# Substitutions in a nanobody against an Acinetobacter HPt domain-containing protein

The target was an HPt domain-containing protein from the Acinetobacter calcoaceticus/baumannii complex.

Target sequence: MYKDFIINQIESSIKNMEDALSLDSKFNQQRQLNETMHYAKGLVTGLGLANVIDLNEYKMYIEDISDQHSALLEKIASNVLGKV

Starting nanobody binder, numbered sequentially along the chain: EVQLVESGGGLVQPGGSLRLSCAASGFTFSDYAMSWVRQAPGKGLEWVSYITRYTGFTNYADSVKGRFTISRDNSKNTLYLQMNSLRAEDTASYYCARAVNGMTGLDVWGQGTLVTVSS

In silico complex, binder last:
Amino acid sequence: MYKDFIINQIESSIKNMEDALSLDSKFNQQRQLNETMHYAKGLVTGLGLANVIDLNEYKMYIEDISDQHSALLEKIASNVLGKV
Amino acid sequence: EVQLVESGGGLVQPGGSLRLSCAASGFTFSDYAMSWVRQAPGKGLEWVSYITRYTGFTNYADSVKGRFTISRDNSKNTLYLQMNSLRAEDTASYYCARAVNGMTGLDVWGQGTLVTVSS
Repeated sequence: MYKDFIINQIESSIKNMEDALSLDSKFNQQRQLNETMHYAKGLVTGLGLANVIDLNEYKMYIEDISDQHSALLEKIASNVLGKV
Repeated sequence: EVQLVESGGGLVQPGGSLRLSCAASGFTFSDYAMSWVRQAPGKGLEWVSYITRYTGFTNYADSVKGRFTISRDNSKNTLYLQMNSLRAEDTASYYCARAVNGMTGLDVWGQGTLVTVSS
């Protein structure tokens, strides 16, 4: 209910990081990725400080945001999707 | 020790479906993001899909987006790849791998499972 709404807001903020890939240059993609990452981290940090989420939930979301940032940054850097 | 074991590969006709599984052991599965990587016969490695460790955000190569779905069940220490609308070009050995730095910073690999898409 109320907690489900908060969780959906956090998860939406992290999913919105993907939108950076739609931009037309690597510079703009990296800039947008970083801006949306900082927004997501700011949201999670604010909710943690307000005791809406606990310390374990805070750490969980911060680590997923970091994982997603690393994955999307790597995708931007490669130019050719699917290469390893 | 640390192991990843893939299963579920086989022969399938174009347009068909397969579900791959990857059983993890010897480490705390829920602490790691995971990738699927494939290698077509005689070709290089191609990253396929990635899933984050906790809430399960996903990323896909453009060649499989909309057809493949990565998922995980942390309570069963298992990673999955649901492959739908299979094409001949999906023929490959499919590897699961533990990610430590982005989608392609992979330190532990399974032995692979062969998927053959042929009429």

All structures and binding effects described here were predicted by computation, and none was measured.

## Y54F and M103F

With Y54F and M103F, the binder's predicted hold on the target loosened. The first substitution removed a hydroxyl in CDR2, and the second replaced a flexible CDR3 side chain with a ring. Neither this design nor the starting one could be placed reliably on the target, so contacts offered no explanation. The starting design remained the current lead.

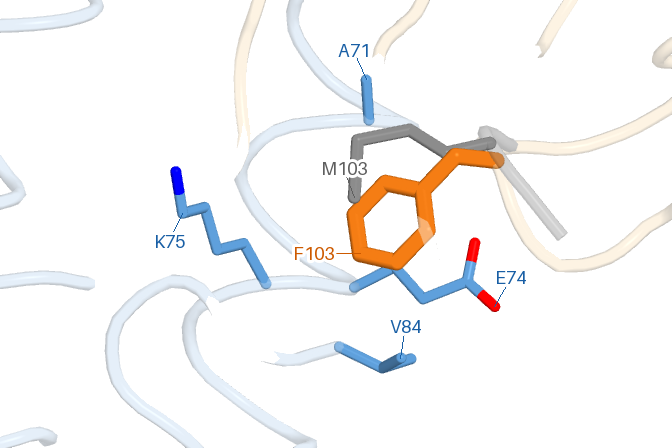
M103F near target A71, E74, K75 and V84, with the old side chain gray, the new one orange and target residues blue. These views use one predicted model apiece and draw its polar contacts as dashes; a bond that most other predictions lack is treated as absent in the text.

## N101E and G102T

Predicted binding went down with N101E and G102T. These added a negative charge to CDR3 and replaced a flexible glycine with a branched residue. The binder still had no dependable position, leaving the cause unclear, and both substitutions were dropped.

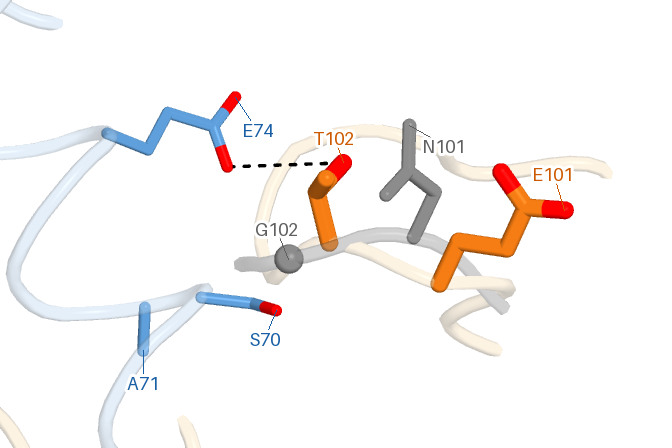
G102T and N101E, with target S70, A71 and E74.

## Y50S, N59T and T104K

The Y50S, N59T and T104K design was predicted to bind far more strongly than the current lead. A credible complex now emerged. In the binder's CDR2, S50 grazed target A71, while T59 rested against target A71 and L72, a nonpolar patch that plausibly suited threonine's methyl group.

The binder's K104, in CDR3, made no lasting contact. Its positive charge may have complemented this acidic target surface from a distance, but the share of each substitution could not be separated. All three were carried forward in the new lead.

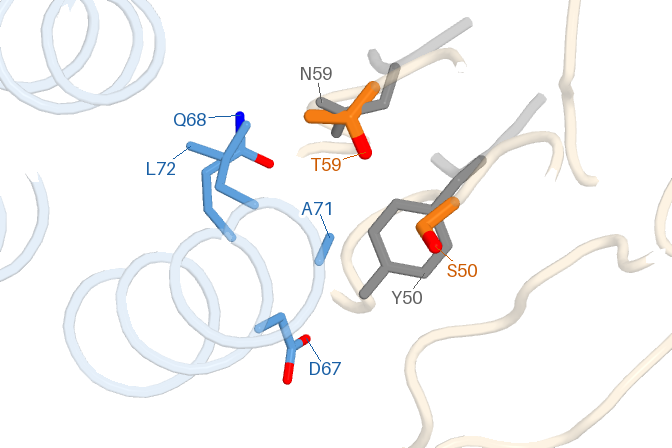
N59T and Y50S, with target D67, Q68, A71 and L72.

## F57R and N101K

With F57R and N101K, the modelled hold was essentially unchanged. The binder's F57, in CDR2, had lain against target E11, I14 and K15. Arginine kept the I14 contact, reached target Q68 and formed salt bridges with target E11 and E18. In CDR3, N101 had brushed target E63, whereas K101 found no steady partner.

Elsewhere, binder R53 lost a backbone hydrogen bond to target D64, and binder K65 lost its salt bridge with target E18. The gains and losses may have cancelled, which is why a new salt bridge is best judged alongside the rest of the interface. The current lead was kept.

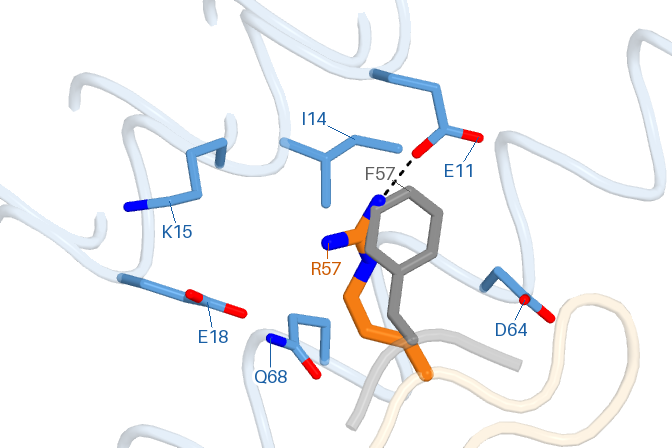
F57R, with target E11, I14, K15, E18, D64 and Q68.

## S50Y and T55Y

Computed binding went up with S50Y and T55Y. The restored tyrosine at binder position 50 lay against target D67 and A71, where serine had only grazed A71. Binder T55 had touched target M60 and hydrogen-bonded to target D64. Y55 gave up the side-chain hydrogen bond, kept the backbone one and spread across target M60, Y61 and D64. The larger rings probably covered the helix surface more fully.

The binder also shifted. Its F57 gained contact with target D64, its M103 met target A71, and its T58 made a backbone hydrogen bond to target Q68. In exchange, binder A33 and W47 stopped packing on target D67 and E74, respectively, and binder R53 lost a backbone hydrogen bond to D67.

This design became the current lead, retaining T59 and K104. Its success suggested that serine at position 50 had not been essential to the earlier gain.

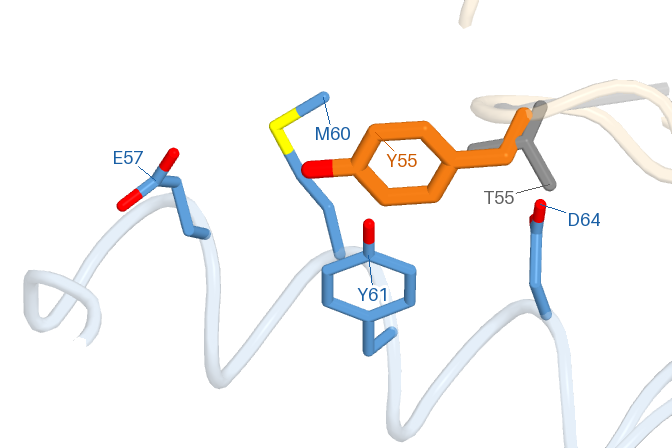
T55Y, with target E57, M60, Y61 and D64.

## Y54R and G102K

The Y54R and G102K design was expected to bind much more weakly than the current lead. Binder Y54 had packed against target M60, E63 and D64, with a backbone hydrogen bond to D64, while binder G102 had skimmed target S70 and E74. After the substitutions, no reliable complex was found.

Positive charges near acidic residues might look attractive, but they may have been a poor exchange for a broad ring and a compact glycine. Neither was kept.

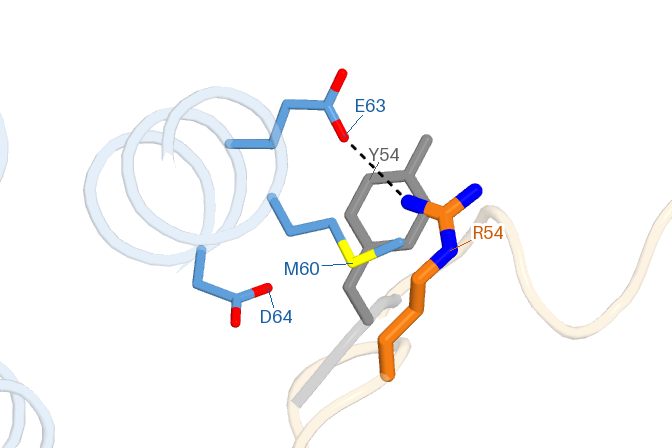
Y54R, with target M60, E63 and D64.

## Y54V, Y55T and K104I

With Y54V, Y55T and K104I, the predicted hold loosened sharply. The neighboring binder tyrosines had together covered target M60, Y61, E63 and D64, and binder K104 had come to rest on target E74, with a backbone hydrogen bond to it. The new design had no trustworthy placement. Shrinking both rings and removing a positive charge could each have contributed, and the current lead stood.

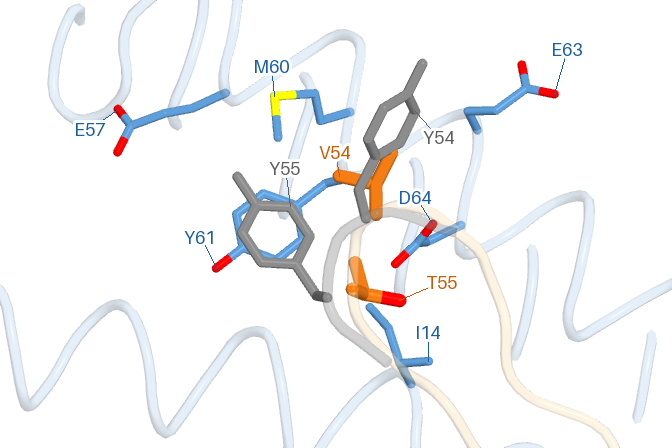
Y55T and Y54V laid onto the earlier design's pose, with target I14, E57, M60, Y61, E63 and D64.

## Y54L and Y55R

Modelled binding fell steeply with Y54L and Y55R. The same pair of rings around target M60 was replaced, this time with CDR3 untouched, and the binder again lost its defined position. Leucine is hydrophobic and arginine is long, but together they apparently could not replace the tyrosines' flat packing surfaces. The design was set aside.

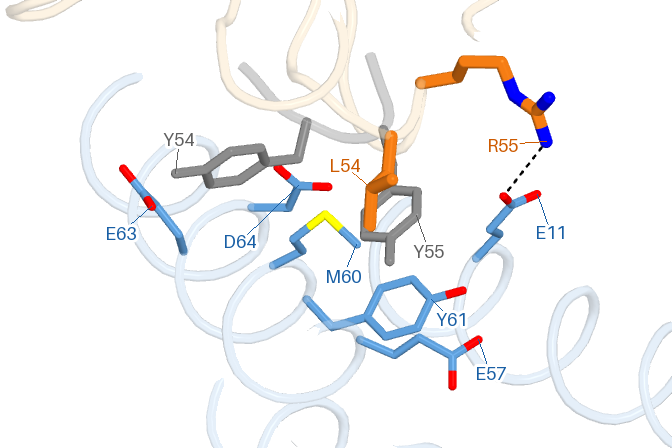
Y55R and Y54L, with target E11, E57, M60, Y61, E63 and D64.

## T52I, Y54M and T58L

The T52I, Y54M and T58L design was predicted to bind far less strongly than the current lead. In CDR2, binder T52 had hydrogen-bonded to target D64 while nestling against D64, D67 and Q68, and binder T58 had made a backbone hydrogen bond to Q68.

No convincing complex remained. Isoleucine has no hydroxyl to offer an aspartate, and the Y54 ring was gone too, so making this loop more aliphatic probably suited the polar helix face poorly. The substitutions were discarded.

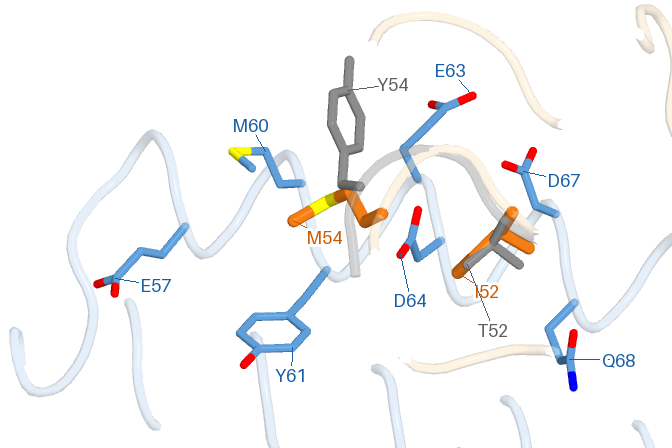
T52I and Y54M laid onto the earlier design's pose, with target E57, M60, Y61, E63, D64, D67 and Q68.

## Y55F and F57M

With Y55F and F57M, the computed hold loosened greatly. Binder F55 preserved the tyrosine's packing on target M60, Y61 and D64 and its backbone hydrogen bond. Binder M57 kept the phenylalanine's contacts with target I14 and D64, but traded target E11 and K15 for I65 and Q68.

These modest differences did not readily explain so large a drop. Either the missing hydroxyl at position 55 or the altered fit at 57 could have mattered. The current lead was retained.

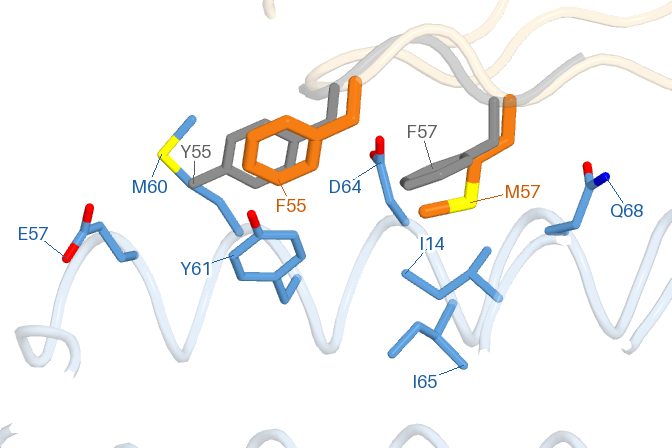
F57M and Y55F, with target I14, E57, M60, Y61, D64, I65 and Q68.

## R53Y, Y54K and Y55L

Predicted binding dropped sharply with R53Y, Y54K and Y55L. Binder R53, in CDR2, had formed salt bridges with target E63 and D67 and a backbone hydrogen bond to D64. This design removed that arginine along with both adjacent rings, and could not be positioned with confidence. Moving the positive charge one residue along apparently did not compensate, and nothing was carried forward.

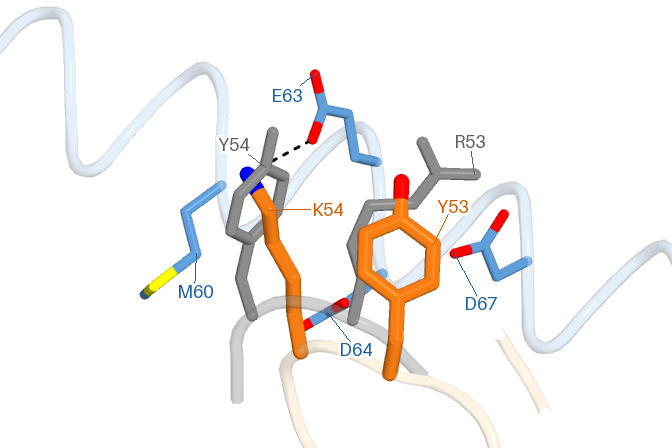
Y54K and R53Y, with target M60, E63, D64 and D67.

## A33H, R53Y and K104R

The A33H, R53Y and K104R design was modelled as binding far more weakly than the current lead. Binder A33, in CDR1, had lightly touched target D67, and binder K104 had contacted target E74. Although both CDR2 tyrosines remained, the complex became uncertain.

Losing the R53 salt bridges was a plausible cause, though histidine might also have crowded D67, and K104R could not be cleared of blame. The design was not adopted.

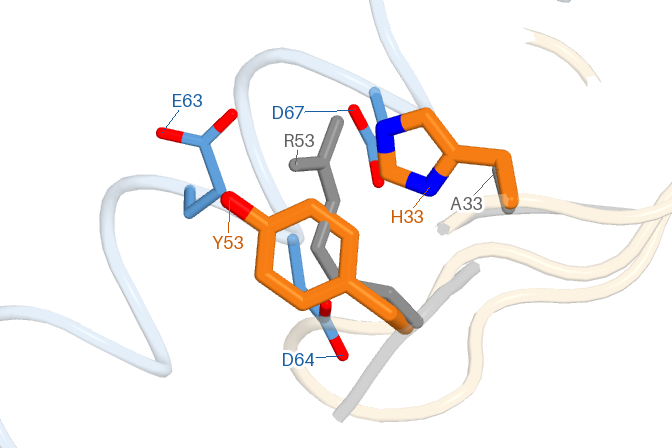
R53Y and A33H laid onto the earlier design's pose, with target E63, D64 and D67.

## Y54A and Y55N

With Y54A and Y55N, the expected hold weakened greatly. Small side chains replaced the rings that had covered target M60 and its neighbors, and no dependable placement survived. Both residues could in principle still make backbone hydrogen bonds to target D64, so the result suggested that side-chain packing helped seat the loop. The current lead was unchanged.

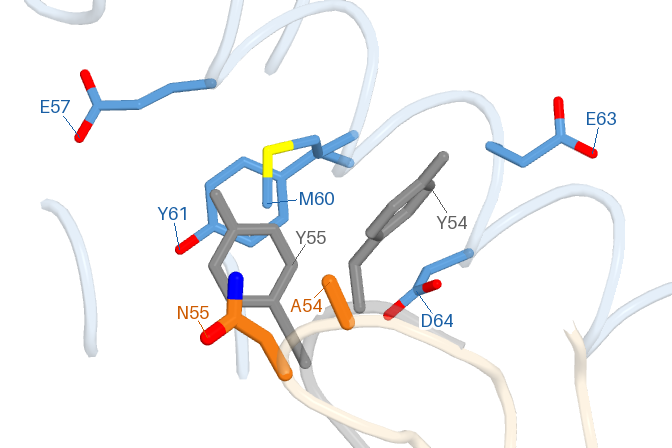
Y55N and Y54A laid onto the earlier design's pose, with target E57, M60, Y61, E63 and D64.

## T52I and T59L

Computed binding went far down with T52I and T59L. Binder I52 still touched target D64, but lost the threonine's hydrogen bond to it and the packing on target D67 and Q68. Binder L59 exchanged the current lead's hydrogen bond to target Q68 for packing on target A71, L72 and K75.

Although binder F57 gained contact with Q68, binder Y50 left D67, Y54 left target E63, and R53 lost its backbone hydrogen bond to D64. The small hydroxyl-bearing residues had probably kept CDR2 aligned in a way that extra hydrophobic contact could not replace. Both threonines stayed.

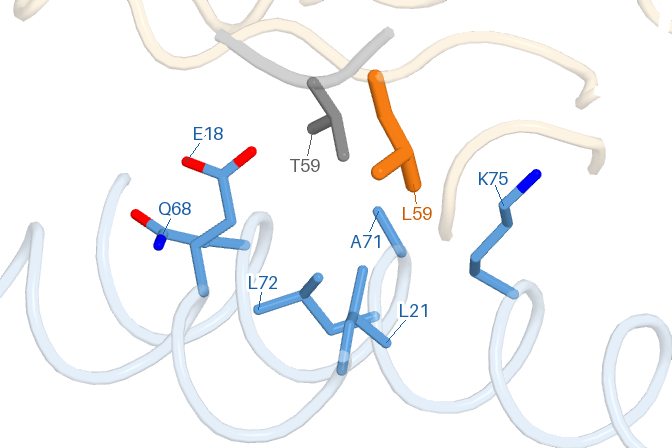
T59L, with target E18, L21, Q68, A71, L72 and K75.

## Y54D, T59W and L106V

The Y54D, T59W and L106V design was predicted to bind much less strongly than the current lead. It had no reliable position on the target. Aspartate at binder position 54 would have faced target E63 and D64, inviting repulsion, while tryptophan replaced the small threonine that had bonded to target Q68. Binder L106, in CDR3, had made no steady contact, so any effect there was probably indirect. None of these substitutions was kept.

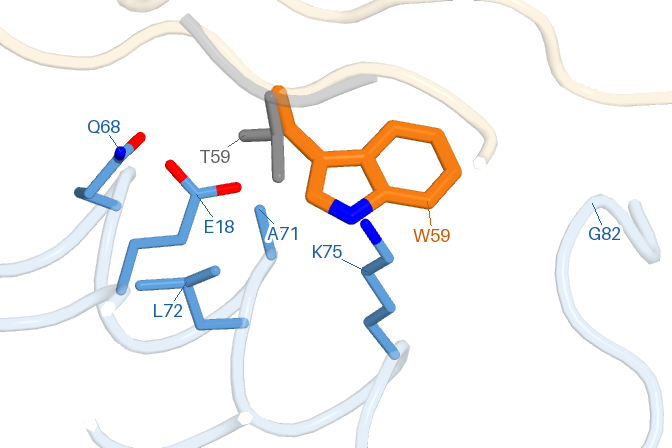
T59W laid onto the earlier design's pose, with target E18, Q68, A71, L72, K75 and G82.

## N101G and M103F

With N101G and M103F, the predicted hold tightened greatly. Binder N101 had grazed target E74, and binder M103 had packed on target A71, E74 and K75, with a backbone hydrogen bond to E74. Neither replacement contacted the target steadily, but binder R53 regained its backbone hydrogen bond to target D67.

Contacts at the substituted positions did not explain the gain. A rearranged CDR3 may have let CDR2 settle more favorably. M103F had also appeared in the unfavorable first design, so its effect may have depended on its surroundings. Both substitutions were carried forward.

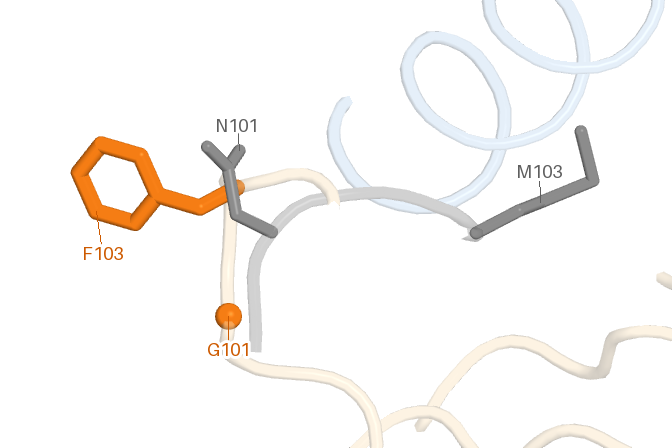
M103F and N101G, with the old binder laid onto the new pose and no target residue close enough to draw.

## The resulting design

The N101G and M103F design was the best overall, with a confidently modelled interface and far stronger predicted binding than the start. Its net substitutions were T55Y, N59T, N101G, M103F and T104K.

Final binder sequence: EVQLVESGGGLVQPGGSLRLSCAASGFTFSDYAMSWVRQAPGKGLEWVSYITRYYGFTTYADSVKGRFTISRDNSKNTLYLQMNSLRAEDTASYYCARAVGGFKGLDVWGQGTLVTVSS

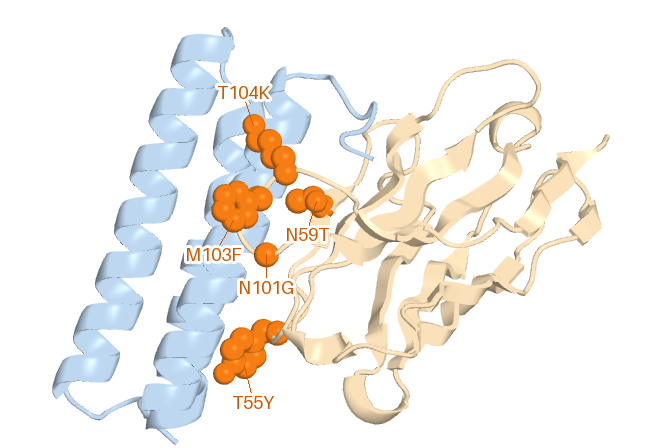
The whole final complex, with the target pale blue, the binder pale orange and side chains that differ from the start as orange spheres.

## What this target wants from a binder

The predictions favored an interface carried by CDR2 along the target helix running from M60 to K75. At its center, target D64 received a hydrogen bond from the small, polar binder T52 and backbone hydrogen bonds from binder R53, Y54 and Y55. The positive R53 side chain paired with target E63 and D67.

Aromatic residues were favored around this center: binder Y54 and Y55 over target M60, binder Y50 against target D67 and A71, and binder F57 against target E11, I14 and D64. Arginine at position 57 was tolerated in one earlier design. Binder T58 bonded to target Q68 through its backbone, and the compact binder T59 touched target L72.

Binder A33 added packing on target D67. From the framework, binder W47, Y60 and D62 met target K75 through packing, a backbone hydrogen bond and a salt bridge, respectively, and binder K65 paired with target E18. CDR3 was favored with G101, F103 and K104, although it made no steady contact in the final model.

The predictions argued against replacing the Y54 and Y55 pair, removing the R53 charge, or putting larger hydrophobic residues at binder positions 52 and 59. Because substitutions always came in groups, these preferences were inferred from combinations and were not established for any single residue.